Scientist: The target is a bacterial two-component transcriptional regulator of the winged helix family.

Target sequence: MVDAGDLVIDLGAATVTRAGERVHLTPREWGVLQMLVAHRGRLVTQRQLLQTVWGPAYTEETQYLRVYMGQLRRKLETDPAHPRHLITEAGRGYRFEVPAAGERPSEDR

Starting nanobody, numbered sequentially along the chain: QVQLQESGGGLVQAGGSLRLSCAASGNDFNIGTMGWYRQAPGKERELVAGIIGDGYIIYADSVKGRFTISRDNAKNTVYLQMNSLKPEDTAVYYCAVLAFGRGPDDDGKTYWGQGTQVTVSS

Co-folded model of the target and the binder:
Amino acid sequence: MVDAGDLVIDLGAATVTRAGERVHLTPREWGVLQMLVAHRGRLVTQRQLLQTVWGPAYTEETQYLRVYMGQLRRKLETDPAHPRHLITEAGRGYRFEVPAAGERPSEDR
Amino acid sequence: QVQLQESGGGLVQAGGSLRLSCAASGNDFNIGTMGWYRQAPGKERELVAGIIGDGYIIYADSVKGRFTISRDNAKNTVYLQMNSLKPEDTAVYYCAVLAFGRGPDDDGKTYWGQGTQVTVSS
């Protein structure tokens, strides 16, 4: 169970909730998210993501990854243009970020 | 279509060991993440252990140090070595495989085994 504030990701149940609502992910979207959450706070390279989720022959097809990251951001981020969790490391890959204070009162914002 | 063949369940006394296996086969699919889930009576299905395609391994906290997951990529087979078994490990264990078609816009599918019973007596 990963509690990222407005996002709760349960790797065991294969579920994601945002602001208390279940979010539907396709198997490939889940595959990408699962990889990033498993390595949370650390860079996951484009090559690692492609080979894991698309297969070992996929090493340079970064356009596929960009499409799925966009889909994930639209489903999971409050502002997909300014993501708080699904962070691009330009030219290298992606990272899942967890806020430092997981029990911070959010209703004051 | 991906087909899964599970084996290795059974009855064992507490402290004992079992080894589960699950072989995935099929045409025109890339096999990605493979893993094991379990479901005890009256409870929700939960992840036990998984191998993401790059070899990254995830364990449920309740099984860390006791269970070991491994994969033979040449055979598309995943194994779960279960040591130091406890009565609370009693459940039906399901193999799960995330597989993708060869098209770039294929969203993939998760396939589930039929389940194998593991019973740990006290």
């Amino acid at each position: 169970m990963v509690d990222a504030g407005d996002l709760v990701i349960d790797l065991g149940a294969a579920t994601v909730t945002r602001a208390g609502e279940r979010v539907h992910l396709t198997p490939r979207e889940w595959g990408v998210l699962q990889m990033l959450v498993a390595h949370r706070g650390r860079l996951v390279t484009q090559r690692q993501l492609l080979q894991t989720v698309w297969g070992p022959a996929y090493t340079e097809e970064t356009q596929y990854l960009r499409v799925y990251m966009g889909q994930l951001r639209r489903k999971l981020e409050t502002d997909p243009a300014h993501p708080r969790h699904l962070i691009t490391e330009a030219g290298r890959g992606y990272r899942f970020e967890v806020p430092a204070a997981g029990e911070r009162p959010s209703e004051d914002r | 279509q991906v087909q899964l063949q599970e084996s290795g369940g059974g009855l064992v006394q507490a402290g004992g060991s079992l080894r589960l296996s699950c072989a995935a086969s099929g045409n025109d699919f890339n096999i990605g993440t493979m893993g094991w889930y379990r479901q005890a009576p009256g409870k929700e299905r939960e992840l036990v252990a998984g191998i993401i395609g790059d070899g990254y391994i995830i364990y449920a906290d309740s099984v860390k140090g006791r269970f070991t997951i491994s994969r033979d990529n040449a055979k598309n087979t995943v194994y779960l070595q279960m040591n130091s078994l406890k009565p609370e490990d009693t459940a039906v264990y399901y193999c799960a495989v995330l597989a993708f078609g060869r098209g770039p816009d294929d969203d993939g599918k998760t396939y589930w085994g039929q389940g194998t019973q593991v019973t740990v007596s006290s």

All structures and outcomes here are computed predictions, with no experimental test.

What happens with P to W at position 104, in the binder's CDR3? The proline rests against target Y64.

Colleague: Predicted binding is essentially unchanged, so the starting design remains the incumbent. The tryptophan touches target Y64, V67 and Y68, and its backbone hydrogen-bonds to target W54. Extra contact here apparently does not guarantee a gain.

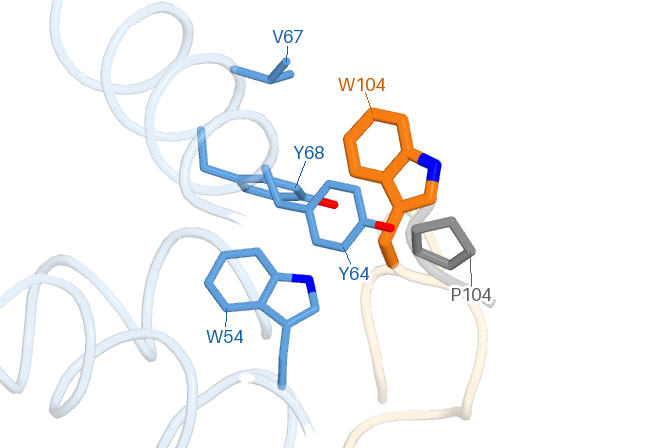
P to W at position 104, with the old side chain gray, the new one orange, and target W54, Y64, V67 and Y68 blue. These views use one predicted model apiece and draw its polar contacts as dashes; only those that persist from model to model count as bonds in the text.

Scientist: How about Y to F at position 56, D to Y at 107 and T to I at 110? In CDR2, Y56 touches target A38 and H39 and hydrogen-bonds to the A38 backbone. In CDR3, D107 touches target T26 and hydrogen-bonds to Y68 and, backbone to backbone, R28. Binder T110 has no steady contact.

Colleague: The calculation disfavors this variant. It has no reliable pose, and any of the edits could contribute.

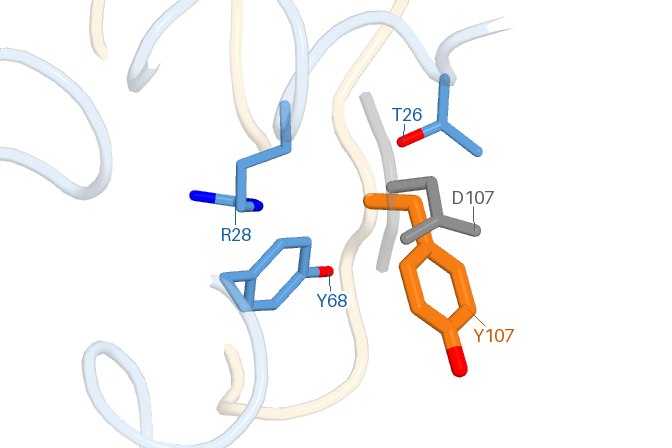
D to Y at position 107, beside target T26, R28 and Y68.

Scientist: Take N to R at position 30, D to Y at 54 and G to P at 101. N30, in CDR1, grazes target W54, binder D54 lies against target M35, and binder G101 brushes target R28.

Colleague: That is a predicted loss. The binder's placement is uncertain, so contacts cannot explain it, though proline might restrict the shape of CDR3.

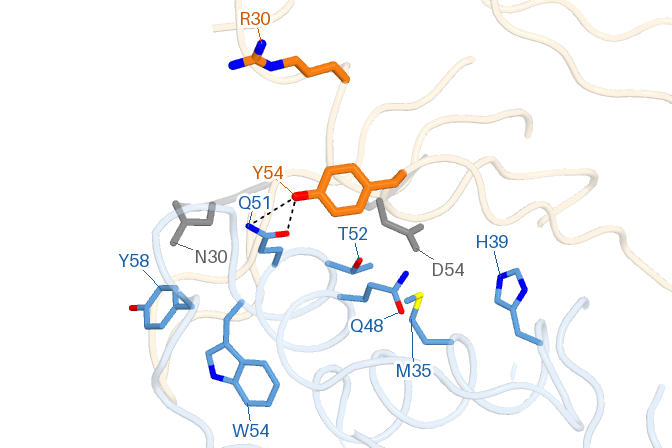
D to Y at position 54 and N to R at 30, with target M35, H39 and W54.

Scientist: And T to H at position 33, I to Q at 52 and G to V at 108? Binder I52 sits against target Q34 and M35, while binder T33 and G108 only skim target Q34 and P27, respectively.

Colleague: The variant is expected to be a much weaker binder. No dependable pose emerges. Losing a nonpolar contact on the target helix may matter, but that edit is not isolated.

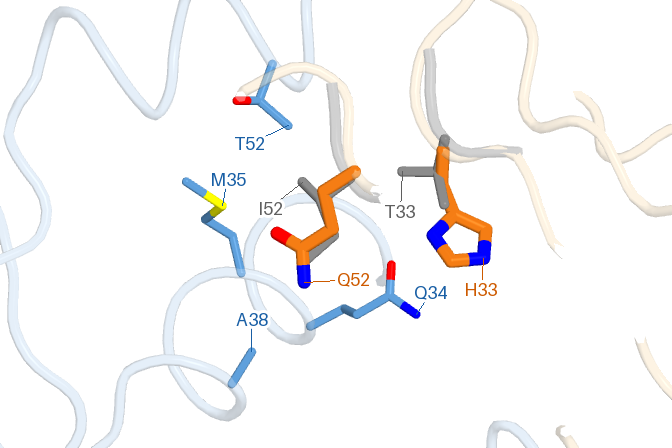
I to Q at position 52 and T to H at 33, overlaid on the incumbent's pose near target Q34, M35 and A38.

Scientist: What about N to V at position 30 with D to W at 106? Binder N30 lightly touches target W54, and the backbone of binder D106 hydrogen-bonds to target R28.

Colleague: The pair is disfavored by the calculation. Both edits replace polar side chains with hydrophobic ones, but without a trustworthy structure the cause stays open.

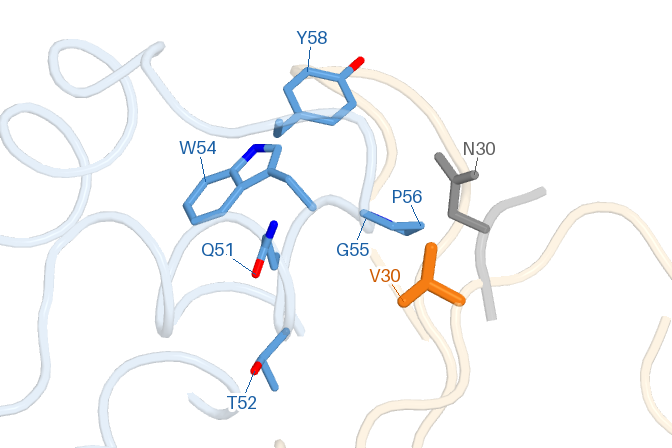
N to V at position 30, near target Q51, T52 and W54.

Scientist: Binder L98, in CDR3, leans on target P27. What does L to N at position 98 do?

Colleague: It brings a predicted loss, with no settled pose. A proline ring offers a nonpolar surface, which probably suits leucine better than a polar amide.

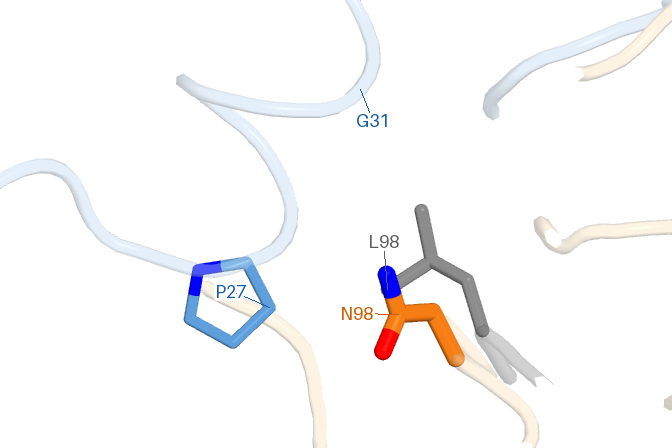
L to N at position 98, with target P27 and G31.

Scientist: Suppose D to Y at position 107 comes alone, replacing the aspartate that meets target T26, R28 and Y68.

Colleague: A weaker binder is expected. The new contacts are uncertain, but a bulky ring plausibly fits poorly where a small carboxylate accepts a hydrogen bond from target Y68.

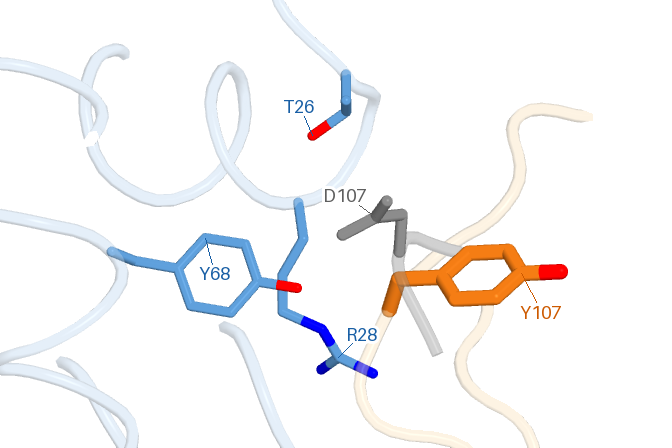
D to Y at position 107, overlaid on the incumbent's pose by target T26, R28 and Y68.

Scientist: How does F to D at position 100 fare? This CDR3 phenylalanine lies against target R28 and V53.

Colleague: The predicted loss is large, and the binder cannot be placed reliably. Although aspartate could in principle pair with arginine, the site seems to need the ring's nonpolar bulk.

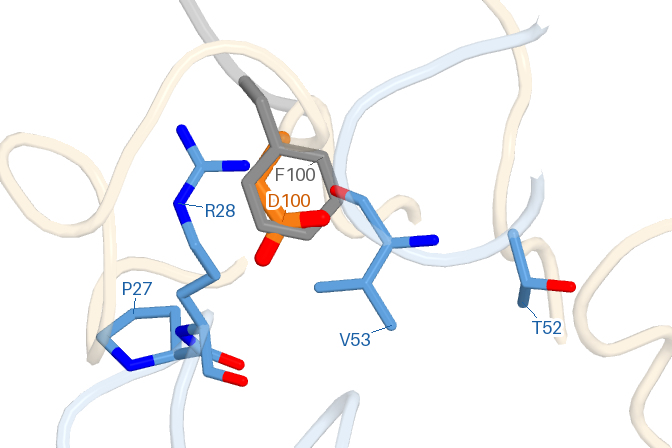
F to D at position 100, overlaid on the incumbent's pose among target P27, R28 and V53.

Scientist: And G to Y at position 53? That CDR2 glycine hardly reaches target T52.

Colleague: The calculation disfavors it and gives no clear pose. There may be too little room for an aromatic ring.

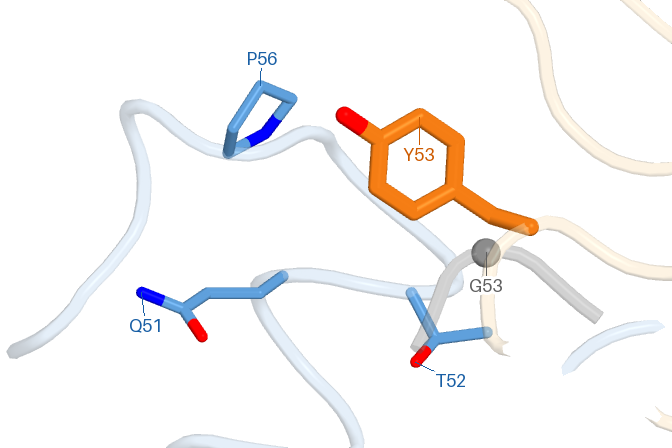
G to Y at position 53, near target Q51, T52 and P56.

Scientist: What of Y to S at position 56, where the tyrosine covers target A38 and H39 and bonds to the A38 backbone?

Colleague: This variant is expected to be a weaker binder. Its geometry is unresolved, but serine keeps a hydroxyl while giving up reach and surface, which suggests the ring matters.

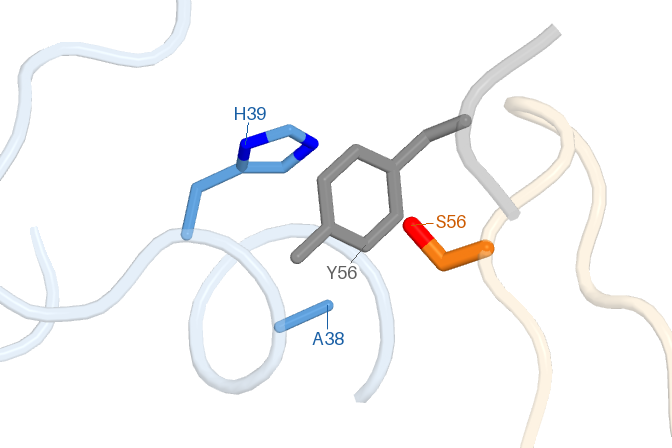
Y to S at position 56, beside target A38 and H39.

Scientist: What follows from P to K at position 104, replacing the proline against target Y64?

Colleague: A predicted gain, and this variant becomes the incumbent. Lysine still touches target Y64. Elsewhere, binder N30 gains a hydrogen bond to the target W54 backbone, and binder F100 reaches target P27. Backbone hydrogen bonds from binder R102 to target Y58 and binder D107 to target R28 disappear. The benefit may come from the loops resettling, since lysine adds no contact itself.

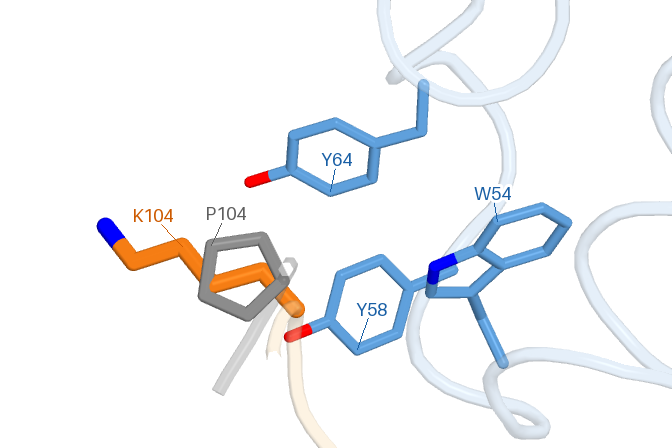
P to K at position 104, with target W54, Y58 and Y64.

Scientist: On that incumbent, consider N to R at position 30, D to F at 54 and Y to F at 56. Binder N30 bonds to the target W54 backbone, binder D54 now bonds to target H39, and binder Y56 touches target A38.

Colleague: Together they are strongly disfavored by the calculation. With no credible pose, I can only suspect the loss of the asparagine and aspartate hydrogen bonds.

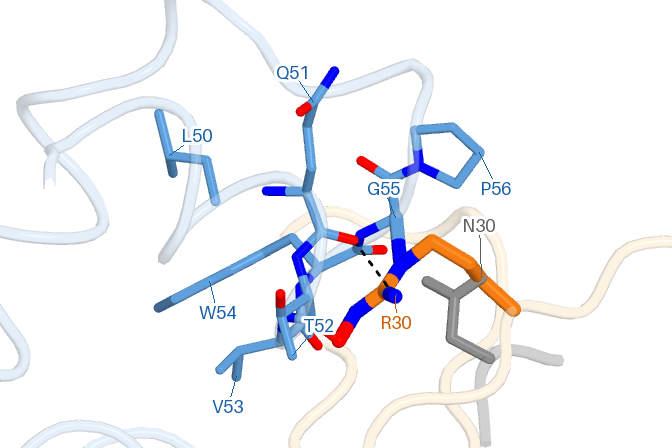
N to R at position 30, along target L50 through P56.

Scientist: How about Y to K at position 56 with G to L at 101? The tyrosine rests on target A38, and the glycine's backbone hydrogen-bonds to target R28.

Colleague: That gives a large predicted loss and no dependable structure. Lysine may cover the alanine poorly, or leucine may crowd CDR3; the effects cannot be separated.

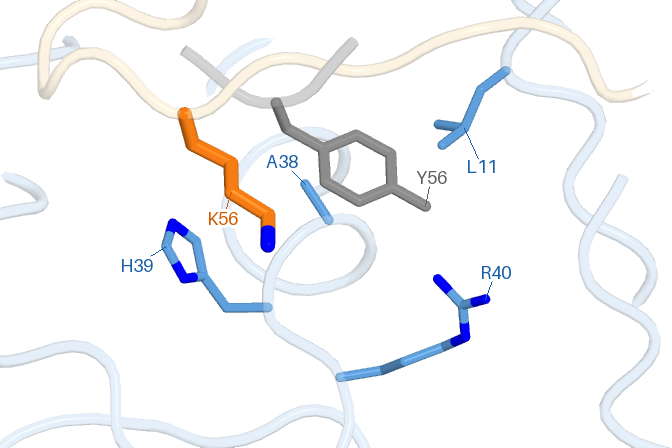
Y to K at position 56, near target L11, A38, H39 and R40.

Scientist: Take N to Y at position 30, G to T at 53 and K to Y at 109. Binder N30 bonds to the target W54 backbone, binder G53 grazes target M35 and T52, and binder K109 brushes target P27.

Colleague: This variant is expected to be a stronger binder, and all three edits join K104 in the incumbent. Binder Y30 hydrogen-bonds to the target Q51 backbone and lies along target T52 through P56. Binder T53 and Y109 make only marginal contact. Binder T33, D54 and L98 also gain packing against target Q34, M35 and P27, respectively. The broad contact of Y30 is the likeliest explanation, though no variant isolates it.

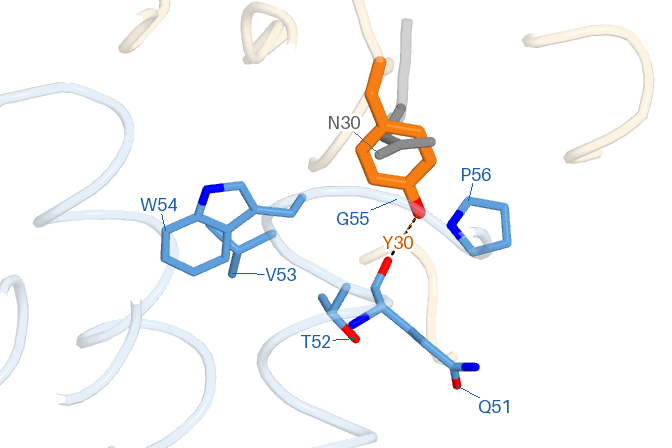
N to Y at position 30, along target Q51 through P56.

Scientist: What about F to W at position 100? The phenylalanine now contacts target P27, R28, G31 and V53.

Colleague: The calculation strongly disfavors it. Tryptophan keeps target R28 and V53 but loses P27 and G31. Hydrogen bonds from binder G101 to target R28 and binder D107 to target T26 vanish, as does binder T33's contact with target Q34, although D107 regains its backbone bond to target R28. The larger ring probably disturbs a site that fits phenylalanine closely.

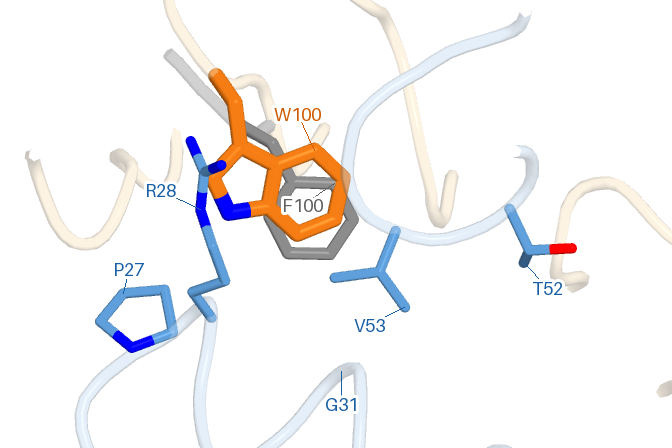
F to W at position 100, among target P27, R28, G31 and V53.

Scientist: And Y to F at position 56 with K to P at 104? The tyrosine touches target A38, and the lysine target Y64.

Colleague: The pair is favored by the calculation and becomes the incumbent. Binder F56 keeps the contact with target A38, suggesting that the hydroxyl is dispensable. The restored proline touches target Y64 and adds a backbone hydrogen bond to target W54. Since lysine is favored over proline in the starting design, either that preference depends on the surrounding sequence or F56 offsets a cost.

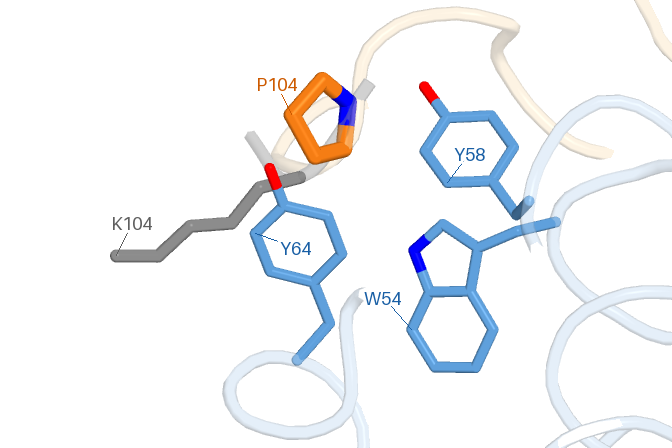
K to P at position 104, with target W54, Y58 and Y64.

Scientist: What happens with F to D at position 100, R to K at 102 and G to P at 103? Binder F100 sits among target P27, R28, G31 and V53, while the backbones of binder R102 and G103 bond to target Y58 and R28, respectively.

Colleague: A much weaker binder is expected, with no reliable pose. That agrees with the effect of aspartate alone at position 100, though the other edits may contribute.

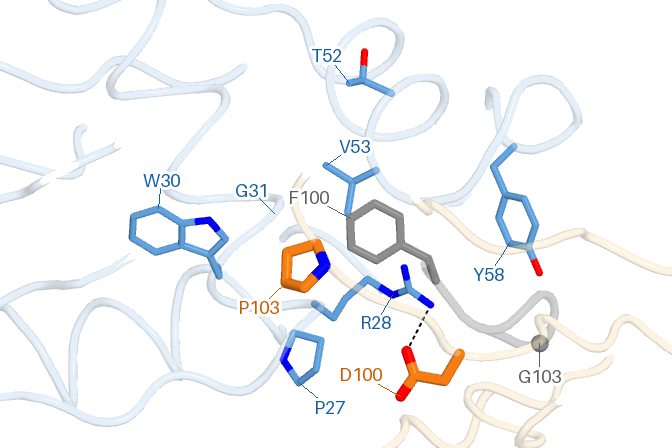
F to D at position 100 and G to P at 103, near target P27, R28, V53 and Y58.

Scientist: Which design comes out best overall?

Colleague: The incumbent, with this sequence: QVQLQESGGGLVQAGGSLRLSCAASGNDFYIGTMGWYRQAPGKERELVAGIITDGFIIYADSVKGRFTISRDNAKNTVYLQMNSLKPEDTAVYYCAVLAFGRGPDDDGYTYWGQGTQVTVSS

It carries N to Y at position 30, G to T at 53, Y to F at 56 and K to Y at 109, with position 104 back to proline. It is expected to be a much stronger binder than the start, though confidence in its modelled interface is moderate.

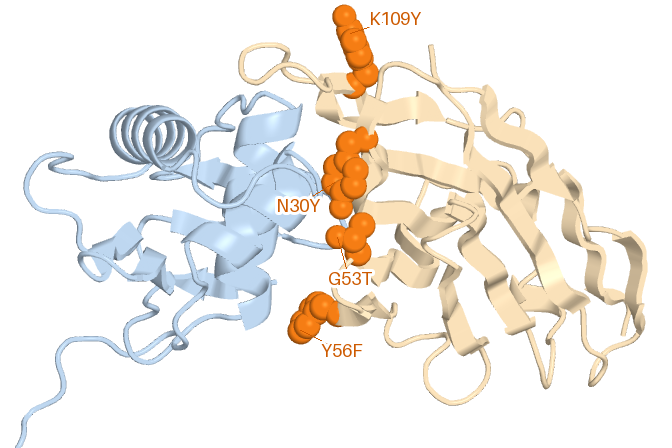
The final complex, with the target pale blue, the binder pale orange and side chains that differ from the start as orange spheres.

Scientist: So what does this target want from a binder?

Colleague: In CDR3, the predictions favor phenylalanine at 100 against target P27, R28, G31 and V53, nonpolar leucine at 98 on target P27, and aspartate at 107 bonding to target T26 and Y68. The loop's backbone hydrogen-bonds to target R28, which probably makes the glycines at 101 and 103 worth keeping. Position 104 is more tolerant.

In the other loops, they favor a design with tyrosine at 30 along target Q51 through P56 and an aromatic ring at 56 on target A38. Binder T33 and I52 meet target Q34, and binder D54 bonds to target H39, though the evidence for 30, 33, 52 and 54 comes only from combined edits.

The predictions argue against aspartate or tryptophan at 100, asparagine at 98, serine at 56, and tyrosine at 53 or 107. Added bulk seems useful only where the target has room and a matching surface for it.